The surface this nanobody covers pairs the face of a helix with neighbouring strands and a short loop, presenting nonpolar side chains flanked by charged ones. It belongs to a type II toxin-antitoxin system HicA family toxin from Bacillota.

Target sequence: MPHYEKLYRKMKNNPKDVRFEDLEKLMTRVGGFETLPGKGDHVVFVHPDTGVQITVDTRGKRKPLKRYIVNDCLKLFDELNPDFGKEE

Starting nanobody: EVQLVESGGGLVQPGGSLTLSCAASGFTYSSTFMAWYRQAPGKKRELVAAIISDGPTFYMDSVKGRFTISRDNAKNSVYLQMNSLRAEDTAVYYCARLDRGYGFKLSWGQGTLVTVSS

Predicted structure:
């Protein structure tokens, strides 16, 4: 998990410079989320245990995501993964 | 231990409004993911709205702009304001709590019936 902890910290510290690929890795590989296709360039992260969904405009995957969507995703990640980055 | 009691359901006309309330006990409310789910006859229970401990809210697409989830930590209560109600909103609405710490465990109330009909 050290790779994903470093990724997580980078996103928290600089949410303006986050691209979809990195957010997807954290959300799906650690966060317990799955993806569904959305309209156009949108992707829906769904958390199957709770049913919570968040729709992300991927912005063609080359551009950084909008800061507010990165921050909202990270807040949801933190709520659903409270022990991430802590010894268990 | 954890008890969730929903209230505020009833019969309402299309376009009308209702406020659902959920009184919670047996836990520290302010640190808990809270949500409203609903289940219509013959359908799966689905998430309607959620509010996380930091205050951000999440909604299913069909209720965005019409429903508002809120919480009052002093009263250990969560609310769902439902406006512009439609026939498809007819369901039993359940308040739910996510128990963090040992994996995902949802605690449910007994539900309150909302019927939207002429």
């Amino acid at each position: 998990m050290p790779h994903y902890e470093k990724l997580y910290r980078k996103m928290k510290n600089n949410p303006k410079d986050v691209r979809f690929e990195d957010l997807e890795k954290l959300m799906t590989r650690v966060g317990g989320f799955e993806t569904l296709p959305g309209k156009g360039d949108h992707v829906v992260f769904v958390h199957p245990d709770t049913g919570v969904q968040i729709t992300v405009d991927t912005r063609g995957k080359r551009k950084p995501l909008k800061r507010y969507i990165v921050n909202d995703c990270l807040k949801l990640f933190d709520e659903l993964n409270p022990d991430f980055g802590k010894e268990e | 231990e954890v008890q969730l009691v929903e209230s505020g359901g009833g019969l309402v006309q299309p376009g009308g409004s209702l406020t659902l309330s959920c009184a919670a006990s047996g836990f520290t409310y302010s640190s808990t993911f809270m949500a409203w789910y609903r289940q219509a006859p013959g359908k799966k229970r689905e998430l309607v709205a959620a509010i996380i401990s930091d205050g951000p809210t999440f909604y299913m697409d069909s209720v965005k702009g019409r429903f508002t989830i809120s919480r009052d930590n002093a009263k250990n209560s969560v609310y769902l304001q439902m406006n512009s109600l439609r026939a498809e909103d007819t369901a039993v609405y359940y308040c739910a709590r996510l128990d963090r710490g040992y994996g995902f465990k949802l605690s449910w109330g007994q539900g309150t019936l909302v019927t939207v009909s002429s």

All structures here are computer models, and every effect on binding is predicted from them rather than measured. Numbering runs sequentially along each chain and follows no antibody scheme. Every substitution is in the binder, and each candidate is built on and compared with the baseline, the best design so far.

## Position 54

Asp54 in CDR2 only grazes the target's Lys75, so what follows from changing Asp54 to Ser? The candidate is a poorer predicted binder, and its placement on the target is uncertain. Losing a weak attraction between opposite charges may matter in this starting sequence.

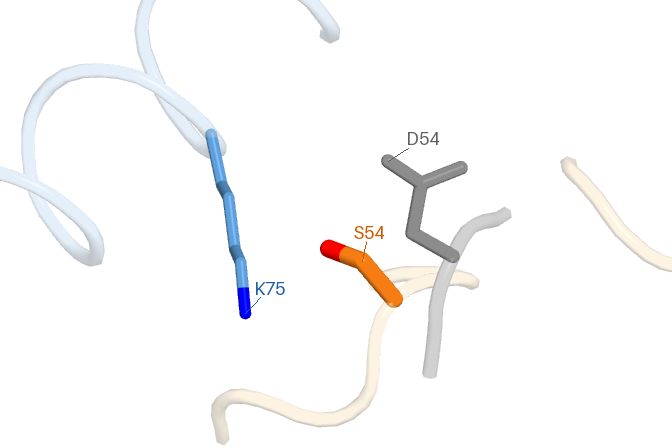
Asp54 to Ser beside Lys75, with the old side chain gray, the new one orange and target residues blue. Here and below, any dashes link polar atoms that lie close in one sampled model; some don't hold up in repeat predictions, and the text doesn't count them.

## Position 50

Can Ala50 to Met make more of a faint CDR2 contact with the target's Val52? The modelled interface deteriorates sharply, and no reliable pose emerges. There may be too little room for methionine's long side chain.

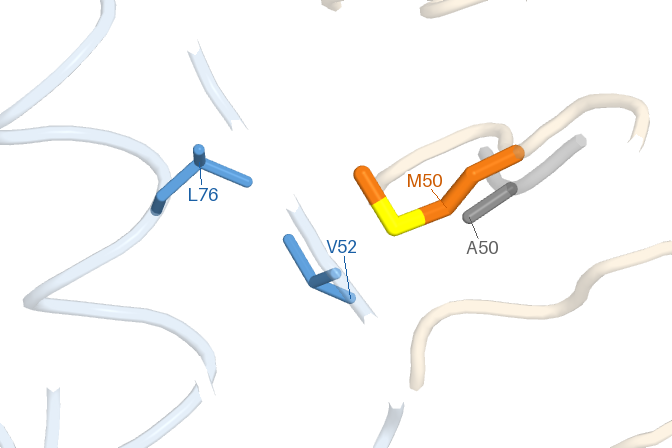
Ala50 to Met near target Val52 and Leu76.

## Position 52

Ile52 in CDR2 rests against Lys75 and Glu79 of the target helix. How does Ile52 to Phe fare? It is predicted to bind far worse and cannot be placed with confidence. Both residues are nonpolar, which points to size or shape as the difficulty.

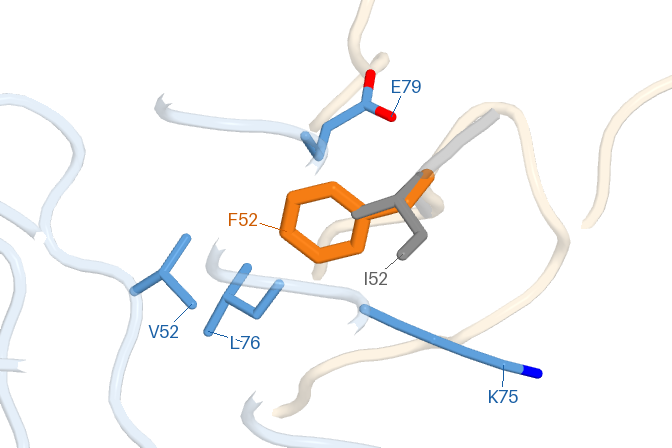
Ile52 to Phe, laid onto the baseline pose, with target Val52, Lys75, Leu76 and Glu79.

## Positions 33 and 100

Phe33 in CDR1 lies against the target's Val52 and Glu79, with a backbone hydrogen bond to the latter, while Arg100 in CDR3 meets target Pro82. What comes of Phe33 to Arg with Arg100 to Tyr? A large predicted loss follows, with no dependable pose. Putting a charge beside valine may be costly, though the pair does not separate the two effects.

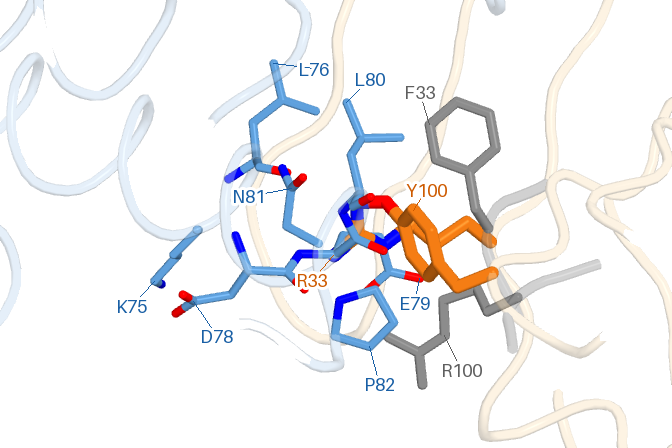
Phe33 to Arg and Arg100 to Tyr, overlaid on the baseline pose, near target Glu79, Leu80 and Pro82.

## Position 104

Phe104 in CDR3 leans on the target's Leu80. Does Phe104 to Tyr, which adds only a hydroxyl, matter? The candidate is a far poorer predicted binder, with its position unresolved. The hydroxyl may crowd the site or be buried without a hydrogen-bonding partner.

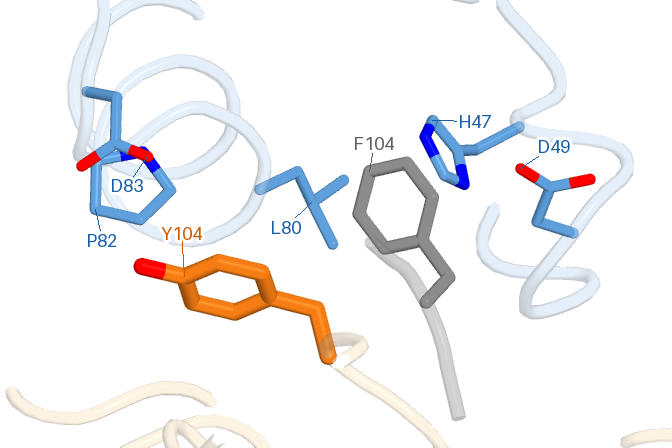
Phe104 to Tyr among target residues including His47, Asp49 and Leu80.

## Position 29

Tyr29 in CDR1 has no lasting contact with the target. What does Tyr29 to Val do? The modelled interface improves, and this candidate becomes the baseline. Val29 makes no steady contact either, but elsewhere the binder's Phe33 reaches target Leu80, its Phe104 meets target Thr50, and its framework Asp61 hydrogen-bonds to target Thr55. The effect is probably indirect, perhaps through the way CDR1 settles.

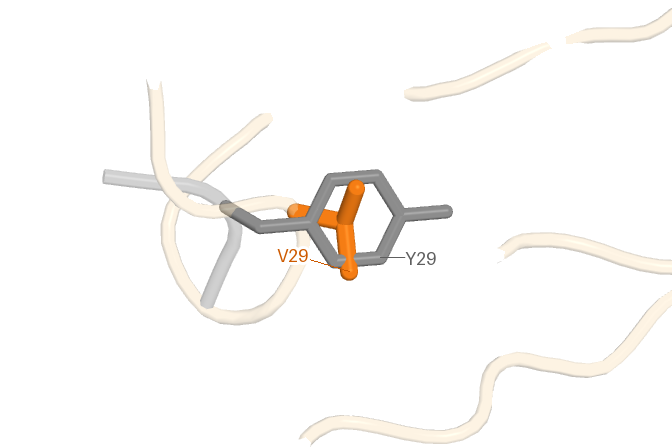
Tyr29 to Val, with the old binder laid onto the new pose and no target residue close enough to draw.

## Position 33

With the binder's Phe33 against target Glu79 and Leu80, what should we expect from Phe33 to Glu? It is predicted to bind far worse, and no trustworthy arrangement appears. Glutamate removes the aromatic surface and probably repels Glu79.

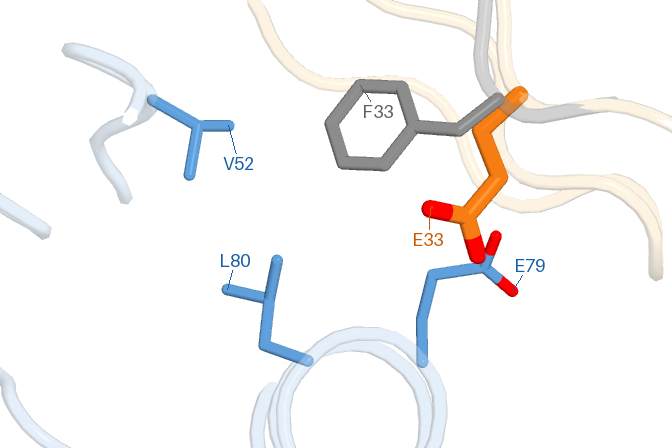
Phe33 to Glu, overlaid on the baseline pose, with target Val52, Glu79 and Leu80.

## Position 54 alongside Val29

The binder's Asp54 now brushes target Lys75 and Glu79. How does Asp54 to Ser fare in this setting? It brings a predicted gain, and Ser54 joins Val29 in the baseline. Serine keeps both faint contacts, while the binder's Leu98 loses its packing with target Thr50, and its Arg100 loses packing and a hydrogen bond with target Glu79.

Those losses do not explain the gain, although relief of repulsion from Glu79 might. Since the same substitution is unfavourable in the starting sequence, its value appears to depend on context.

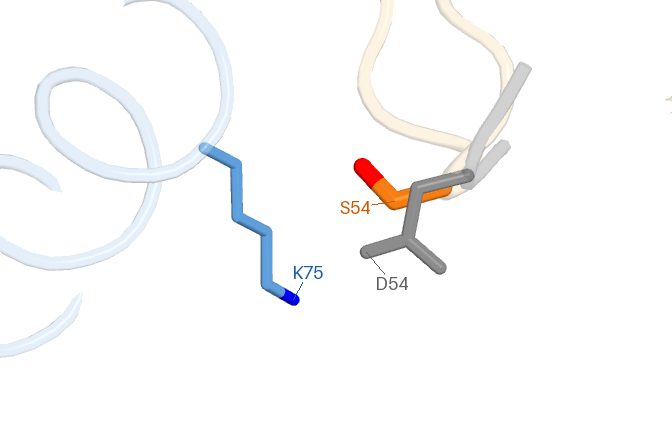
Asp54 to Ser next to target Lys75.

## Threonine at 52

The binder's Ile52 now nestles among target Lys75, Leu76 and Glu79. What about Ile52 to Thr, which keeps the branched shape? The modelled interface deteriorates severely, leaving the pose in doubt. Threonine is smaller and more polar, and probably covers this stretch of helix poorly.

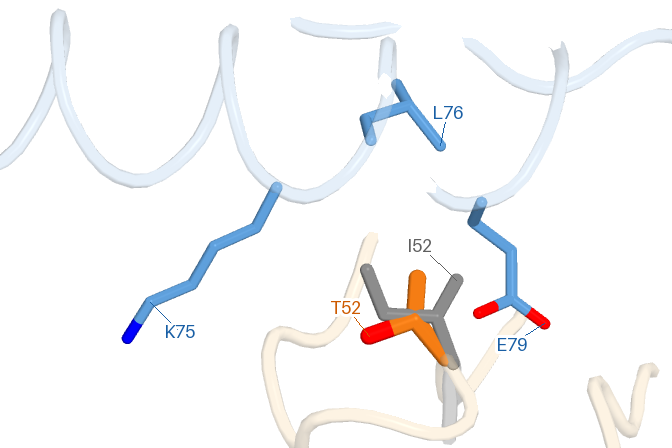
Ile52 to Thr, laid onto the baseline pose, with target Lys75, Leu76 and Glu79.

## Position 98

Leu98 in CDR3 just reaches the target's Leu80. Where does Leu98 to Phe lead? The candidate is a poorer predicted binder. The ring settles against target Thr50, but the binder's Phe33 loses its backbone hydrogen bond to target Glu79. The added bulk may buy one contact by disturbing a more useful one.

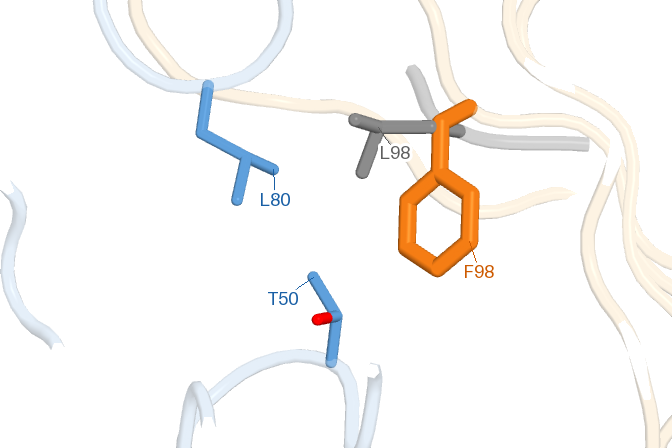
Leu98 to Phe with target Thr50 and Leu80.

## Asparagine at 52

What if Ile52 to Asn puts an amide where isoleucine meets the target's Lys75, Leu76 and Glu79? The predicted loss is large, and the binder finds no convincing placement. As with threonine, a polar group seems ill suited to leucine and the hydrocarbon stems of the two charged residues.

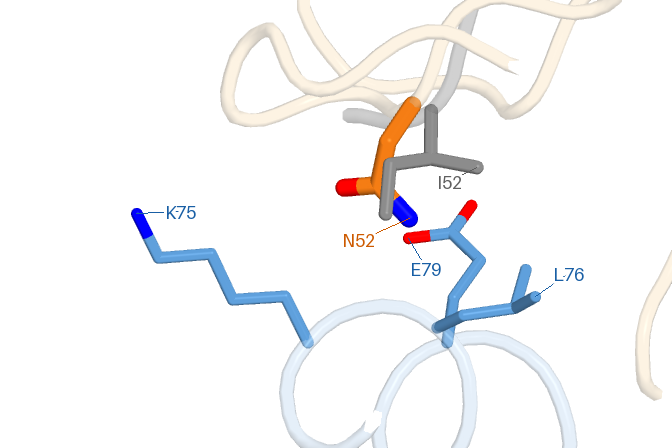
Ile52 to Asn, overlaid on the baseline pose, with target Lys75, Leu76 and Glu79.

## Positions 32 and 56

Thr32 in CDR1 skims the target's Glu79, and Pro56 in CDR2 rests on its Lys75. What happens with Thr32 to Arg and Pro56 to Arg? The candidate is predicted to bind far worse. Arg32 still only skims Glu79, while Arg56 lies against target Asp72 and forms a salt bridge with it. These contacts do not account for the loss, and neither substitution can be singled out.

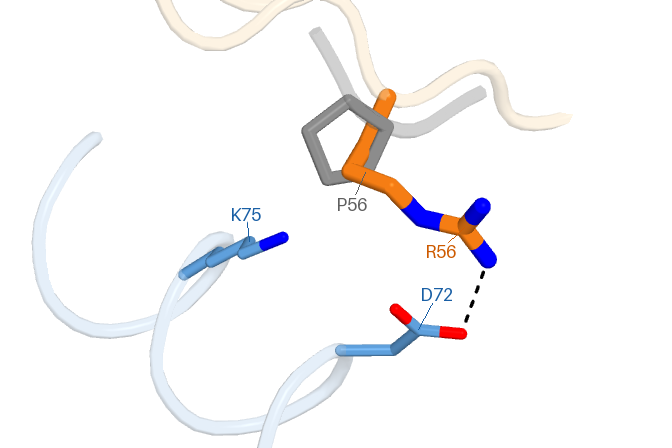
Pro56 to Arg with target Asp72 and Lys75.

## Positions 56 and 106

The binder's Pro56 still rests on target Lys75, while Leu106 in CDR3 has no consistent target contact. How do Pro56 to Ser and Leu106 to Met turn out? Together they give a better predicted binder, and both enter the baseline. Ser56 lightly touches target Asp72 and Lys75, and Met106 makes no steady contact. The contacts offer no clear reason, and either substitution, or both, could be responsible.

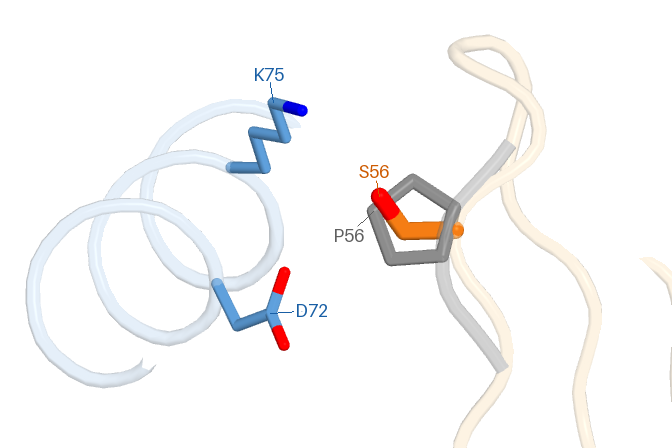
Pro56 to Ser with target Asp72 and Lys75.

## Phenylalanine at 52

In the updated baseline, Ile52 remains against the target's Lys75, Leu76 and Glu79. What does Ile52 to Phe do here? Again the modelled interface deteriorates sharply, without a settled pose. The same result in two backgrounds suggests that the ring is too bulky or rigid for the site.

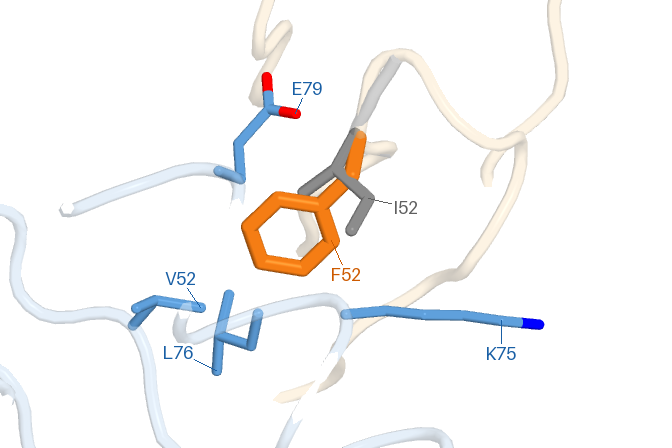
Ile52 to Phe, laid onto the baseline pose, beside target Val52, Lys75, Leu76 and Glu79.

## Positions 33 and 104

The binder's Phe33 covers target Val52, Glu79 and Leu80, and its Phe104 meets target His47, Asp49, Thr50 and Leu80. What follows from Phe33 to Ile with Phe104 to Asn? The result is a far poorer predicted binder whose placement is unclear. Removing both rings probably strips much of the packing around Leu80, though the share of each is unknown.

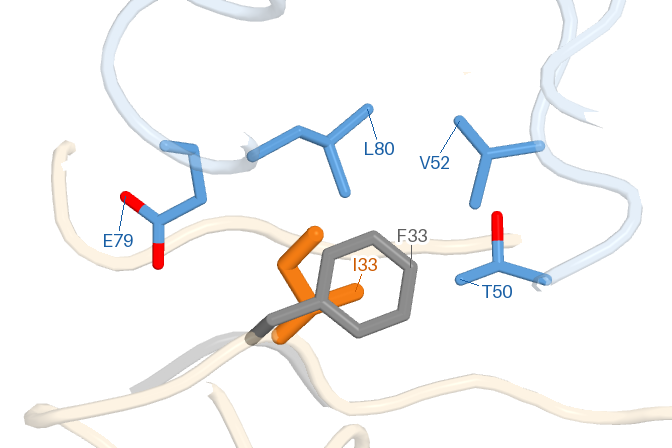
Phe33 to Ile with target Thr50, Val52, Glu79 and Leu80.

## Positions 54 and 100

The binder's Ser54 grazes target Lys75, and its Arg100 now has no stable partner on the target. Do Ser54 to Gly and Arg100 to Asn make a difference? They bring a large predicted loss, with no reliable pose. Such sparse contacts cannot explain it. Glycine might loosen CDR2, or arginine's charge might help near the target's acidic residues.

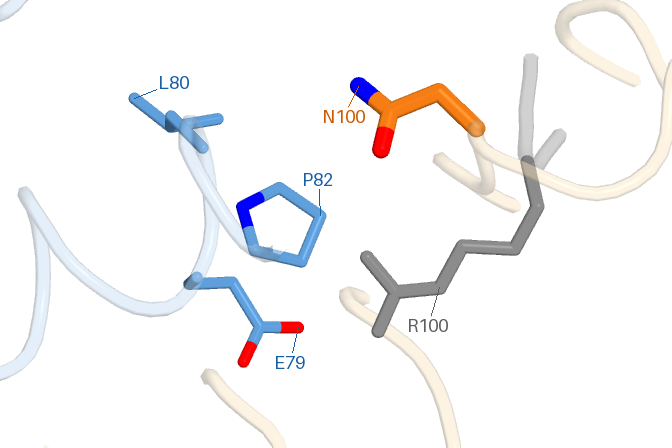
Arg100 to Asn, overlaid on the baseline pose, with target Glu79, Leu80 and Pro82.

## Positions 56 and 100

The binder's Ser56 brushes target Asp72 and Lys75, with its Arg100 still unengaged. How does Ser56 to Asp fare together with Arg100 to Asn? The candidate is predicted to bind far worse. Asp56 packs against Lys75 and forms a salt bridge, but also sits near the like-charged Asp72. Asn100 hydrogen-bonds to the backbone of target Glu79, and binder Leu98 meets target Thr50.

Repulsion may outweigh these additions. However, both candidates carrying Asn100 fare badly, so the cause remains open.

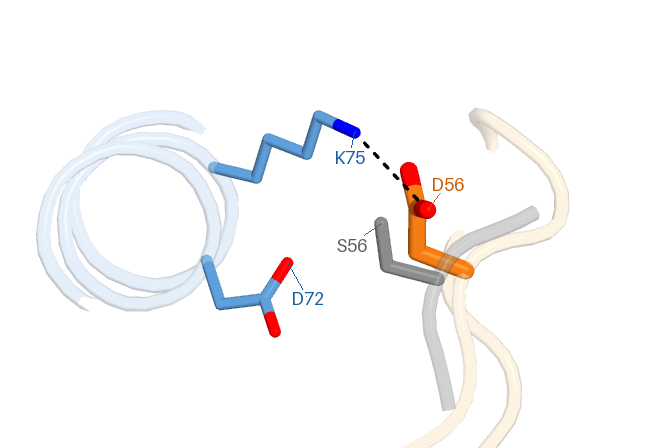
Ser56 to Asp with target Asp72 and Lys75.

## Leucine at 52

Ile52 to Leu merely moves a branch in the side chain that meets target Lys75, Leu76 and Glu79. Does that register? The modelled interface deteriorates, though less than with the other replacements here. Leucine keeps the same partners, but binder Phe33 loses its packing with target Val52 and Leu80, and binder Phe58 loses its own with Val52. Isoleucine's exact shape may help seat the neighbouring rings.

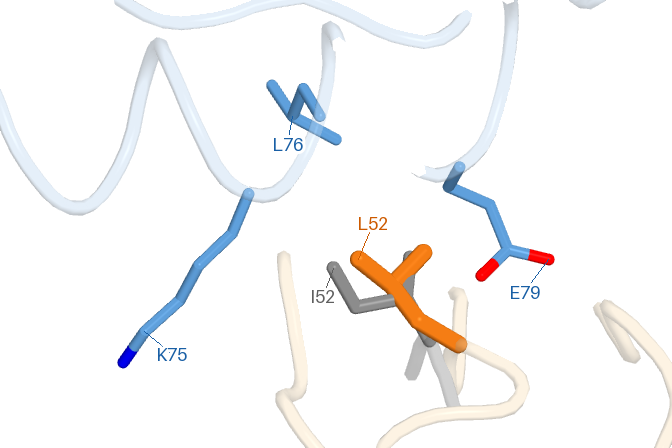
Ile52 to Leu with target Lys75, Leu76 and Glu79.

## Leucine at 104

What happens when Phe104 to Leu replaces the ring lying against the target's His47, Asp49, Thr50 and Leu80? There is a predicted loss. Leucine makes only glancing contact with His47, Asp49 and Leu80, although binder Arg100 gains packing with target Glu79. A smaller nonpolar side chain apparently cannot span the gap from loop to helix as the ring does.

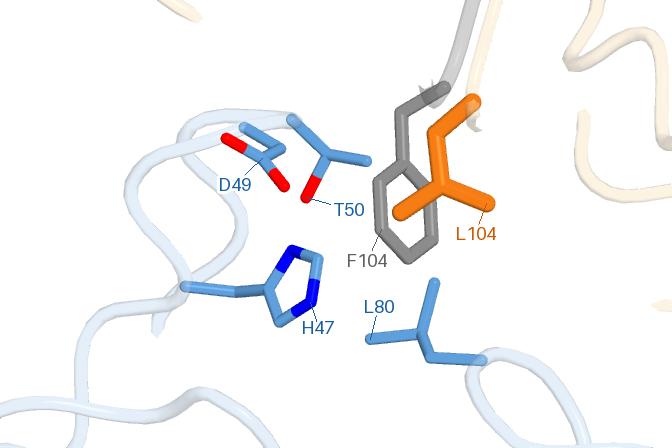
Phe104 to Leu with target His47, Asp49 and Leu80.

## The resulting design

The best design overall carries Tyr29 to Val, Asp54 to Ser, Pro56 to Ser and Leu106 to Met. It is predicted to bind far better than the start, and its interface is modelled with confidence.

Final sequence: EVQLVESGGGLVQPGGSLTLSCAASGFTVSSTFMAWYRQAPGKKRELVAAIISSGSTFYMDSVKGRFTISRDNAKNSVYLQMNSLRAEDTAVYYCARLDRGYGFKMSWGQGTLVTVSS

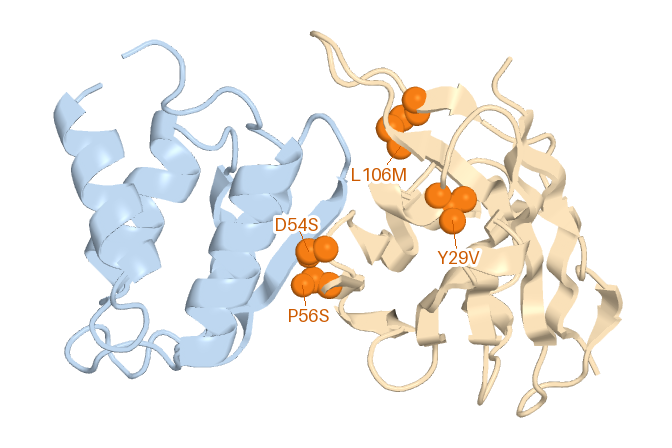
The whole final complex, with the target pale blue, the binder pale orange and side chains that differ from the start as orange spheres.

What, then, does this target want from a binder? The predictions favour a closely fitted nonpolar core. On the binder, that means phenylalanine at 33 over target Val52, Glu79 and Leu80, isoleucine at 52 against target Lys75, Leu76 and Glu79, and phenylalanine at 104 reaching from target His47, Asp49 and Thr50 to Leu80.

Other binder residues support this core, though no candidate varies them. Phe58 covers target Val52, Ile54, Asp72 and Leu76, and Leu47 lies on target Gly51 and Val52. Hydrogen bonds join binder Tyr37 to the backbone of target Thr50, binder Ser53 to target Glu79, and binder Asp61 to target Thr55.

The predicted gains arise at the binder's rim or away from direct contact: valine at 29, serine at 54 once Val29 is present, and serine at 56 together with methionine at 106. The models argue against added bulk at binder positions 50 and 98, a polar or reshaped side chain at 52, charge at 33, and a hydroxyl or smaller side chain at 104. They also suggest caution with charge at 56, where both candidates that form a salt bridge, each carrying a second substitution, are predicted to bind far worse.